The target was YtcD, a putative helix-turn-helix transcriptional regulator from Microbacteriaceae. Its binding site combined a helical surface with neighbouring strands and loops.

Target sequence: MSTDLNSIKERIQATDRDVFFSVLSHIGDKWSLVLLGVLSREPMRYTQLVERIPKISRRMLTVTLRQLERDGLIERVVHAETPPWFEYALTELGQTLIVPVRALADWTLDNIDLIIEKRAAYDRENPST

Starting sequence of the 63-residue minibinder: MEIELFFLVKDLEEIKNGKEFDEYEKEDLKVDSFYLIHKSKKGGENEELGEKLEKVYKEVFEN

The two are predicted to dock like this:
Amino acid sequence: MSTDLNSIKERIQATDRDVFFSVLSHIGDKWSLVLLGVLSREPMRYTQLVERIPKISRRMLTVTLRQLERDGLIERVVHAETPPWFEYALTELGQTLIVPVRALADWTLDNIDLIIEKRAAYDRENPST
Amino acid sequence: MEIELFFLVKDLEEIKNGKEFDEYEKEDLKVDSFYLIHKSKKGGENEELGEKLEKVYKEVFEN
């Protein structure tokens, strides 16, 4: 398995860098990860998301949903019933992102105790407040 | 459903009292409120919260 970052760098240079880093930032963004994880189980209406993720602010929920929708990772599924309603769901593209996201989460969980130990050692040597 | 109705009533009351929500937030709240008002009438269990939501919904979105 290659970890040659130079070949990745060349591929990034051959594409739109701003879009590349924007999409990649979702993997590091707490609320994007939470939303992708929640929606990977089932589609949800806005207020179901509020109920499921009680710590997210309304503004952050809306901003994050718009960002994921803009990148084509989620969509609104409209149900033209009486009354009409819609729900947010992962797109086919969004589903493909779940695999690498899960792999990163697994790595973090596998290494979390070591990371906690390293953080504690650093904080002892670098007290601030 | 009960928790959703509670959050919606709270959010719509905040809009009524002048807290700023952008248009995207209001659209999501409006659509779900309208849907859940309808659903609460069919279920019966959440009638009191559904009626409260309907009252504040009309004050916020129909005036």

The target's helices contributed Y46, T47, Q48, V50 and E51 to the site, along with R58, R59, T62, L65, R66 and E69. Its strands supplied R76, W85, F86 and Y88, and its loops R45, P83 and P84. The binder faced this surface with its first two helices and the loop between them.

All structures and outcomes here were predicted by computation, and none came from a binding experiment. Each variant was made from, and compared with, the best design up to that point, called the parent sequence.

## Variant 1: D28R

Binder D28, in helix 2, rested against target Y46, formed a salt bridge with R76 and hydrogen-bonded to Y88. With arginine in its place, the variant scored far below the parent sequence. No reliable bound structure emerged. A long, positive side chain probably fitted poorly among the target's aromatic rings and close to R76.

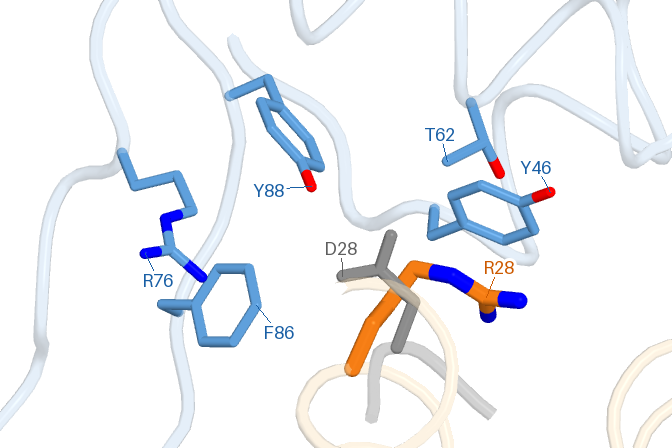
Binder mutation D28R, with the old side chain in gray, the new one in orange, and target Y46, R76, F86 and Y88 in blue. Throughout, dashed lines are the polar contacts of just the one model drawn; the text follows the consensus of the predictions, so the two can differ.

## Variant 2: D28N

The same aspartate, beside target Y46, R76 and Y88, became asparagine, which has a similar shape but no charge. This variant scored above the parent sequence and replaced it.

N28 gave up the salt bridge, kept the other two contacts and added packing against Y88. Binder Y24 gained contacts with target T62, L65 and E69, while binder F7 lost target E51 and binder E25 lost its hydrogen bond to the R59 backbone. A compact, neutral residue may have been easier to bury here, since removing water from a charged group is costly.

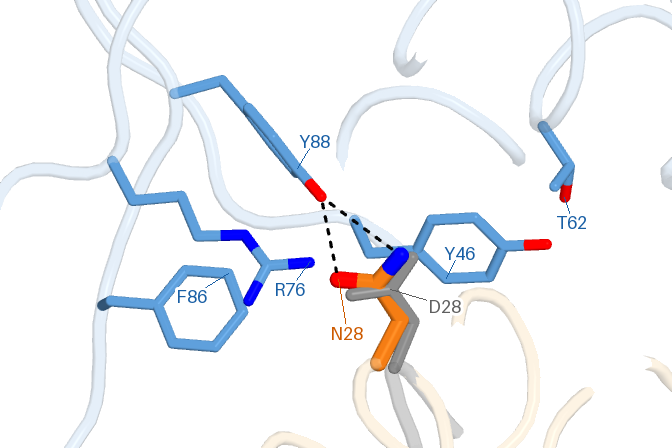
D28N on the binder, beside target Y46, R76, F86 and Y88.

## Variant 3: L8Y and E27Y

Two tyrosines replaced binder L8, which touched target T47 from helix 1, and E27, which paired with target R76 from helix 2. Together they scored far below the parent sequence, and the binder could not be placed with confidence. Crowding near T47 or loss of the salt bridge could have contributed, but their effects could not be separated.

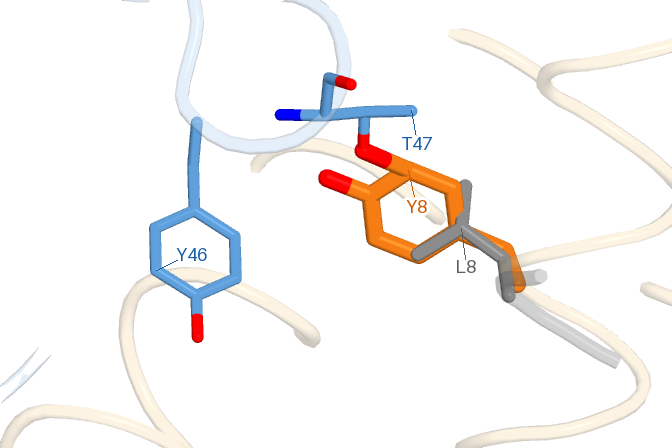
L8Y on the binder, near target Y46 and T47.

## Variant 4: Y24I

From helix 2, binder Y24 lay across target T62, L65, R66 and R76 and hydrogen-bonded to E69 and Y88. Isoleucine here scored below the parent sequence. It reached only T62 and R66, and binder N28 stopped packing against Y88. The shorter, branched side chain apparently could not replace a broad ring tipped with a hydrogen-bonding hydroxyl.

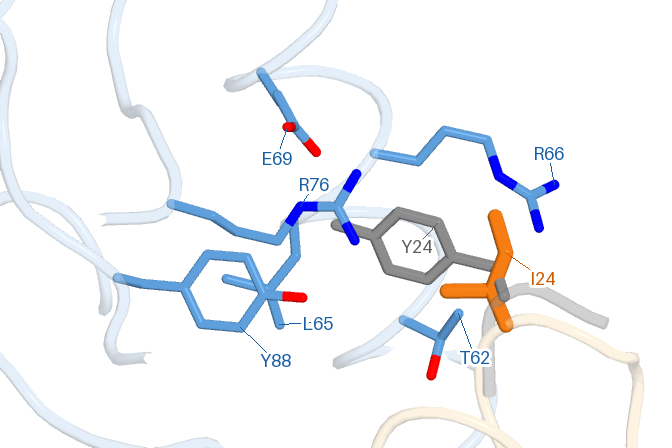
Y24I among target T62, L65, R66, E69, R76 and Y88.

## Variant 5: N28L and Y35R

Both mutations lay in helix 2, where binder N28 contacted target Y46 and Y88, and Y35 leaned on target R45 and W85. The pair scored far below the parent sequence and gave no dependable model of the complex. Leucine cannot make the hydrogen bond to Y88, and arginine would bring positive charge toward R45, so either or both may have hurt.

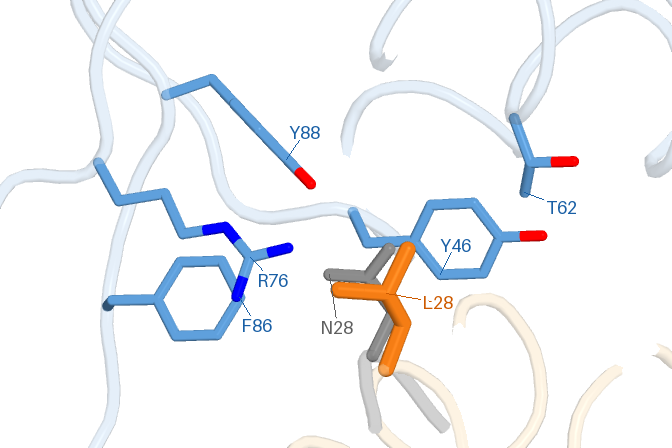
N28L with target Y46, R76, F86 and Y88.

## Variant 6: Y24G and L36Q

Glycine removed the binder Y24 side chain, with its extensive packing and its hydrogen bonds to target E69 and Y88. Further along helix 2, glutamine replaced L36, which only grazed target R45 and T47. This variant scored far below the parent sequence, and its bound position was uncertain. Losing the ring and introducing flexible glycine into a helix seemed the likelier cause, although L36Q was not tested alone.

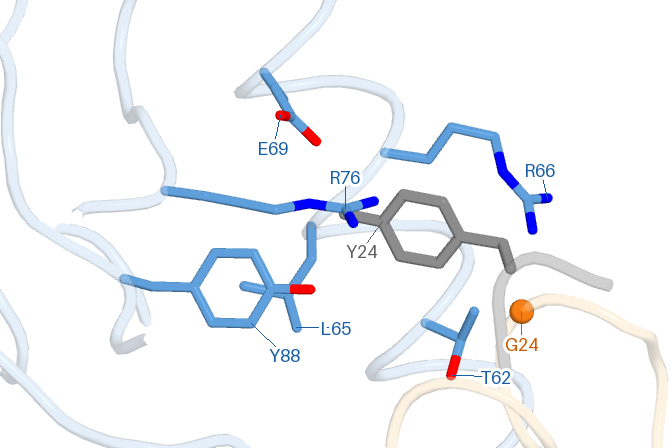
Y24G facing target T62, L65, R66, E69 and Y88.

## Variant 7: F7L and E27K

Binder F7, in helix 1 against target V50 and R58, became leucine, while E27, the partner of target R76, became lysine. The result scored about level with the parent sequence, which was retained.

L7 touched target E51, and K27 sat near the like charge of R76. Tolerance of this charge reversal suggested that the salt bridge was dispensable, though a gain from one mutation could have masked a loss from the other.

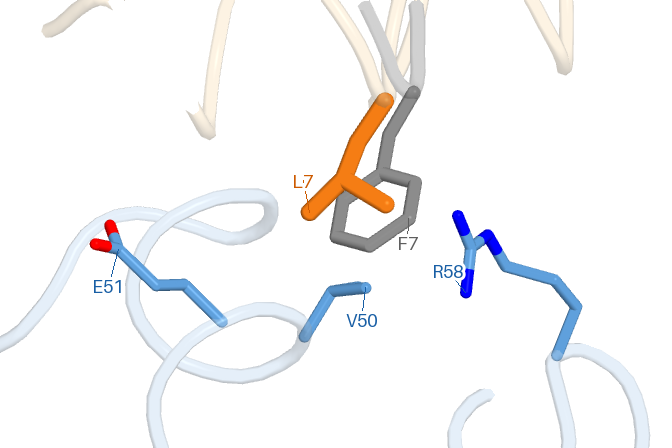
F7L beside target V50, E51 and R58.

## Variant 8: D22Y

In the loop between the helices, binder D22 formed a salt bridge with target R66. Changing it to tyrosine gave a variant that scored below the parent sequence. Y22 lay against target R59 instead, and binder N28 gained contact with target F86. A bulky ring may have suited this loop poorly, offering too little in exchange for the charge pair.

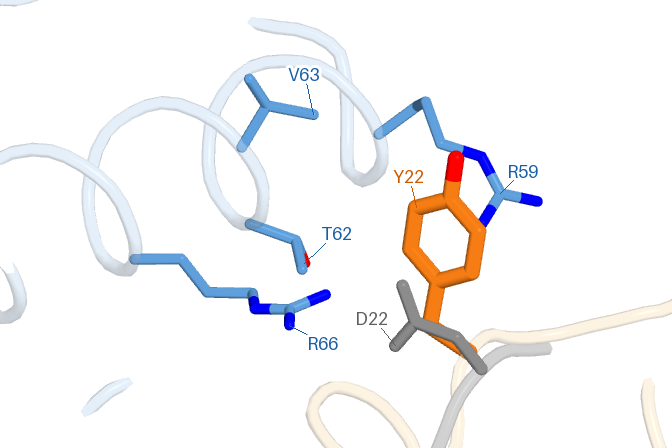
D22Y near target R59, T62, V63 and R66.

## Variant 9: D32K

Binder D32, in helix 2, hydrogen-bonded to the backbone of target Y46 and T47 and to the T47 side chain, and also paired with R45. The lysine variant scored far below the parent sequence, with no trustworthy binding mode. Aspartate can accept hydrogen bonds from backbone NH groups exposed at the start of a helix. Lysine cannot, and was probably also repelled by R45.

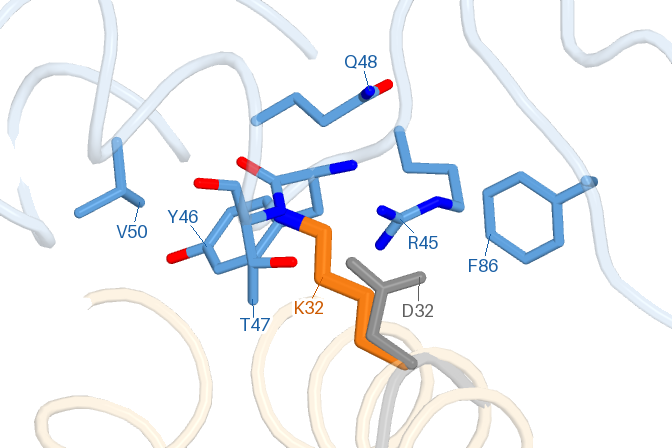
D32K laid onto the parent sequence's pose, with target R45, Y46 and T47.

## Variant 10: E4D and D32E

These mutations preserved charge but changed length. The first shortened binder E4 in helix 1, which paired with target R45, hydrogen-bonded to T47, touched Q48 and lay near E51. The second lengthened D32 at the target's Y46 and T47 backbone.

The combination scored far below the parent sequence and yielded no convincing complex. Charge alone was evidently insufficient, and the precise reach of one or both acids probably mattered.

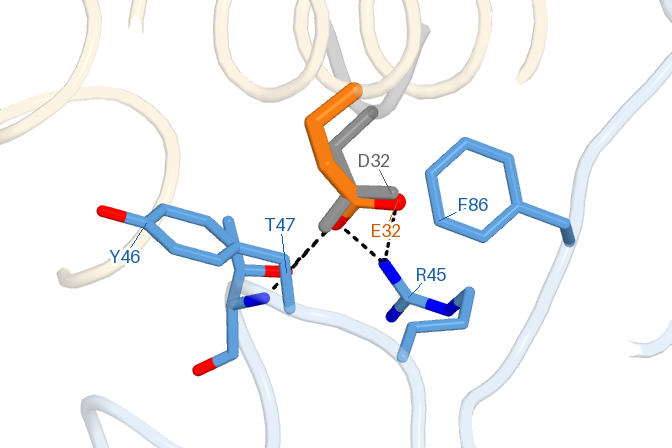
D32E beside target R45, Y46, T47 and F86.

## Variant 11: F7I

Isoleucine replaced binder F7, whose ring lay against target V50 and R58. Scoring above the parent sequence, this variant was carried forward, adding F7I to D28N.

I7 packed against V50 and E51, while binder D32 lost its salt bridge to target R45. A smaller, branched hydrophobic group may have fitted this patch more comfortably, but the contacts did not clearly explain the gain.

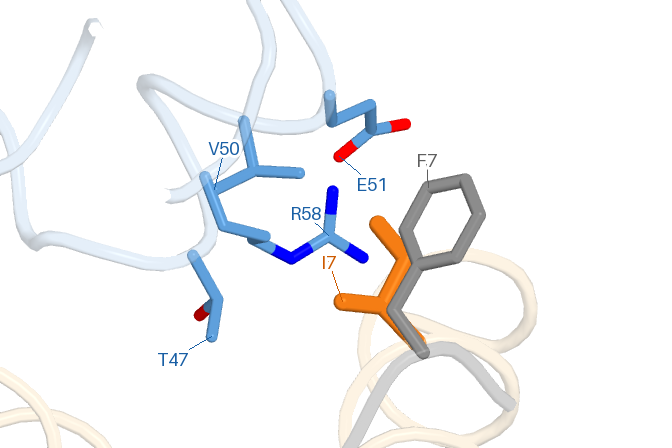
F7I with target T47, V50, E51 and R58.

## Variant 12: E25A and D32E

In helix 2, binder E25, then hydrogen-bonded to target Y46, became alanine. D32, bonded to the Y46 and T47 backbone, again became glutamate. The variant scored far below the parent sequence, and its placement on the target was unreliable.

Two large losses now shared D32E, suggesting that the extra methylene displaced the carboxylate from its backbone partners. Each included a second mutation, however, so this remained an inference.

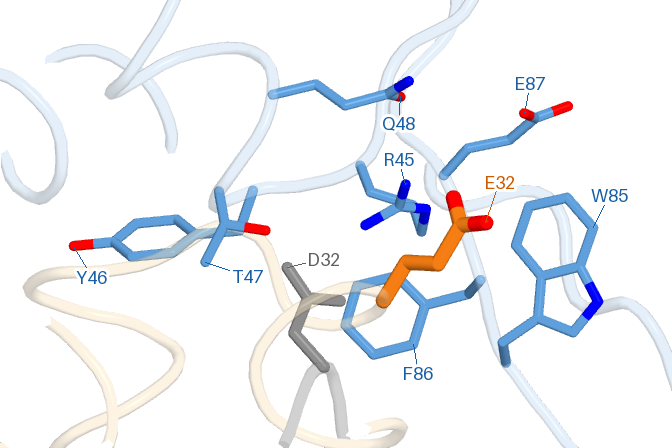
D32E laid onto the parent sequence's pose, near target R45, Y46, T47 and F86.

## Variant 13: L8I

Binder L8, packed against target T47, was exchanged for its isomer isoleucine. The change scored below the parent sequence. I8 still touched T47, while binder D11 gained packing against target R58 and binder E25 lost its hydrogen bond to Y46. These shifts offered no clear explanation, though branching closer to the backbone may have disturbed the fit of helix 1.

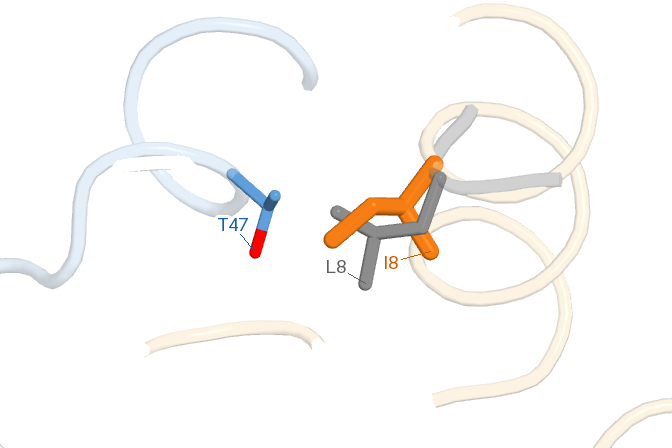
L8I next to target T47.

## Variant 14: Y35Q

The ring of binder Y35 rested on target R45 and W85. With glutamine there, the design scored below the parent sequence. Q35 kept only the W85 contact, and binder K39 now lay near the positive charge of R45. The aromatic face probably covered the two flat target groups better than a narrow, polar side chain could.

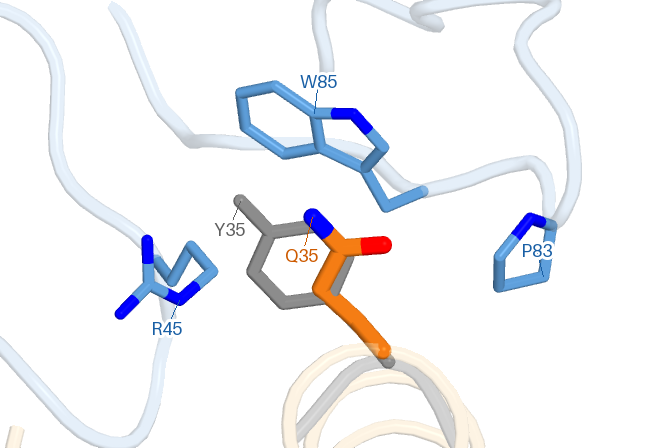
Y35Q with target R45, P83 and W85.

## Variant 15: I3K and D22S

Lysine replaced binder I3, which touched target E51 from helix 1, and serine replaced loop residue D22, the partner of target R66. This pair scored above the parent sequence, and both mutations were kept.

K3 still packed against E51, without a modelled salt bridge, and S22 merely brushed T62. Binder E25 switched its hydrogen bond from target Y46 to T62. Lysine may have complemented the acidic E51, or serine may have let the loop settle, but neither was tested alone. The salt bridge to R66 appeared expendable in this combination.

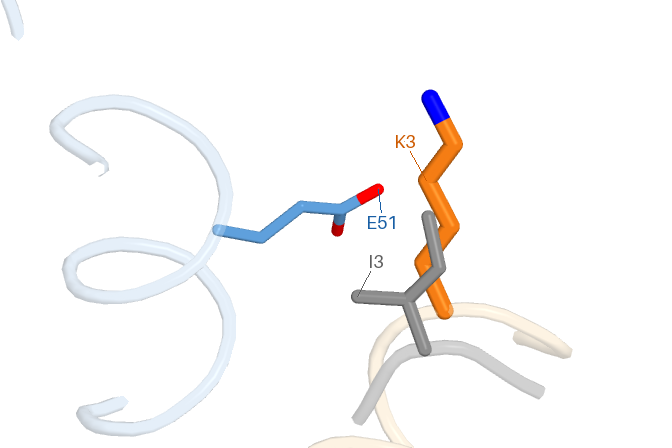
I3K beside target E51.

## Variant 16: N28R

Binder N28, now against target Y46 and F86 and hydrogen-bonded to Y88, became arginine. This variant scored below the parent sequence. R28 preserved those contacts but placed its charge near target R76, and binder Y24 lost its contacts with L65 and E69. Bulk and repulsion were plausible causes, consistent with D28R.

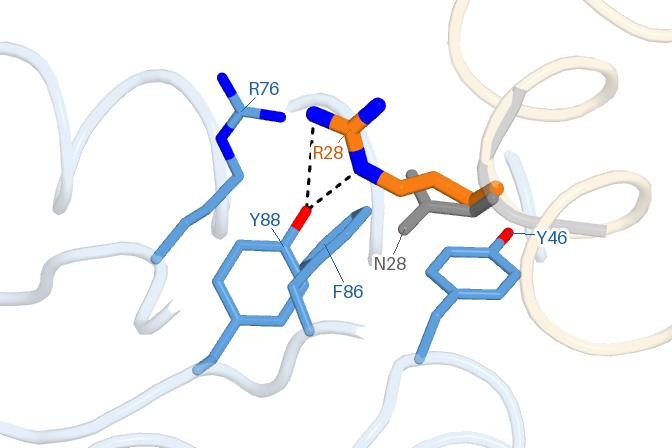
N28R among target Y46, R76, F86 and Y88.

## Variant 17: N28A

Alanine trimmed the same asparagine, with its contacts to target Y46, F86 and Y88, to a methyl group. The variant scored roughly the same as the parent sequence and was not adopted.

A28 touched only Y46, binder E4 gained contact with target Q48, and binder Y24 lost L65. Being small and neutral therefore seemed more important at position 28 than hydrogen-bonding to Y88.

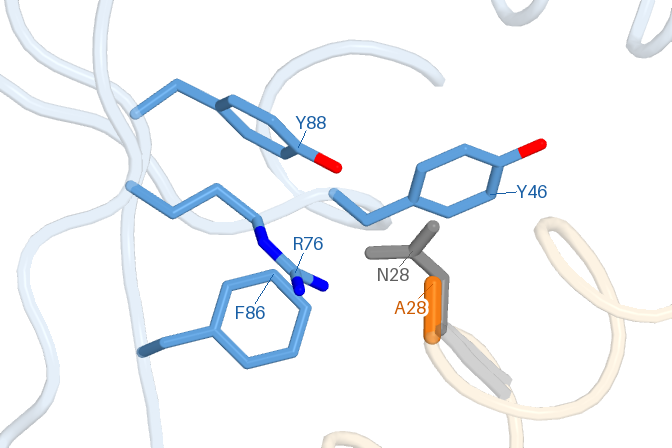
N28A with target Y46, R76, F86 and Y88.

## Variant 18: L8N and Y24H

Asparagine replaced binder L8 at target T47. Histidine replaced Y24, which covered target T62, L65 and R66 and hydrogen-bonded to E69 and Y88. Together they scored far below the parent sequence.

N8 hydrogen-bonded to T47, while H24 packed against and hydrogen-bonded to R66 alone. Elsewhere on the binder, E25 moved its hydrogen bond from target T62 to the R59 backbone, D32 regained its salt bridge with R45, and N28 lost F86. The new polar contacts apparently did not repay what was lost, though each mutation's share was unknown.

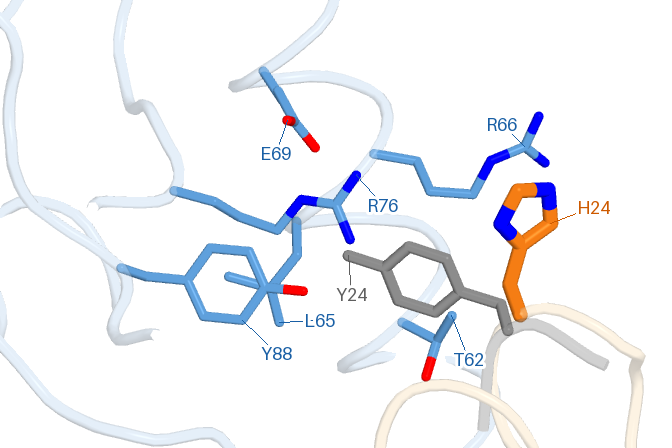
Y24H facing target T62, L65, R66, E69 and Y88.

## The final design and the target's preferences

Variant 15 was the best overall. It carried I3K, F7I, D22S and D28N, scored far above the starting design and had a confidently predicted interface.

Final sequence: MEKELFILVKDLEEIKNGKEFSEYEKENLKVDSFYLIHKSKKGGENEELGEKLEKVYKEVFEN

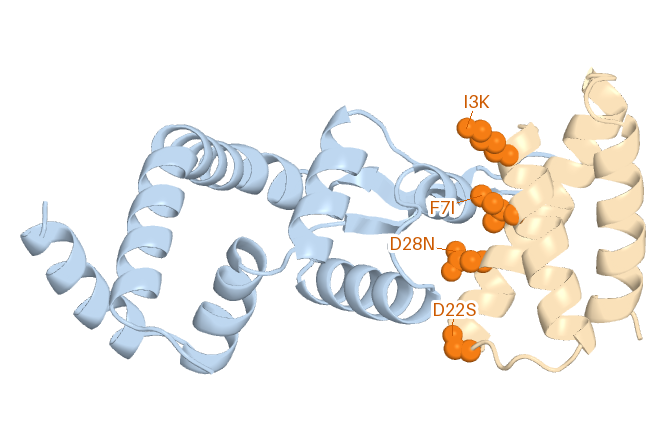
The whole final complex, with the target in pale blue, the binder in pale orange and the side chains changed from the start as orange spheres.

The predictions favored an interface carried largely by binder helix 2. Aspartate at position 32 met the backbone of target Y46 and T47, tyrosine at 24 spanned T62, L65 and R66 while hydrogen-bonding to E69 and Y88, and tyrosine at 35 covered R45 and W85. Position 28 did best with a small, neutral residue, either asparagine or alanine. On helix 1, the predictions favored leucine at 8 against target T47 and isoleucine at 7 against V50 and E51. Lysine at 3 and serine at loop position 22 were supported only as a pair.

They disfavored arginine at 28, lysine and probably glutamate at 32, tyrosine at 22, isoleucine at 8, and the smaller replacements tried for Y24 and Y35. Although the site was rich in arginine, predicted binding seemed to depend more on side-chain fit and well-placed hydrogen bonds than on giving every target arginine an acidic partner.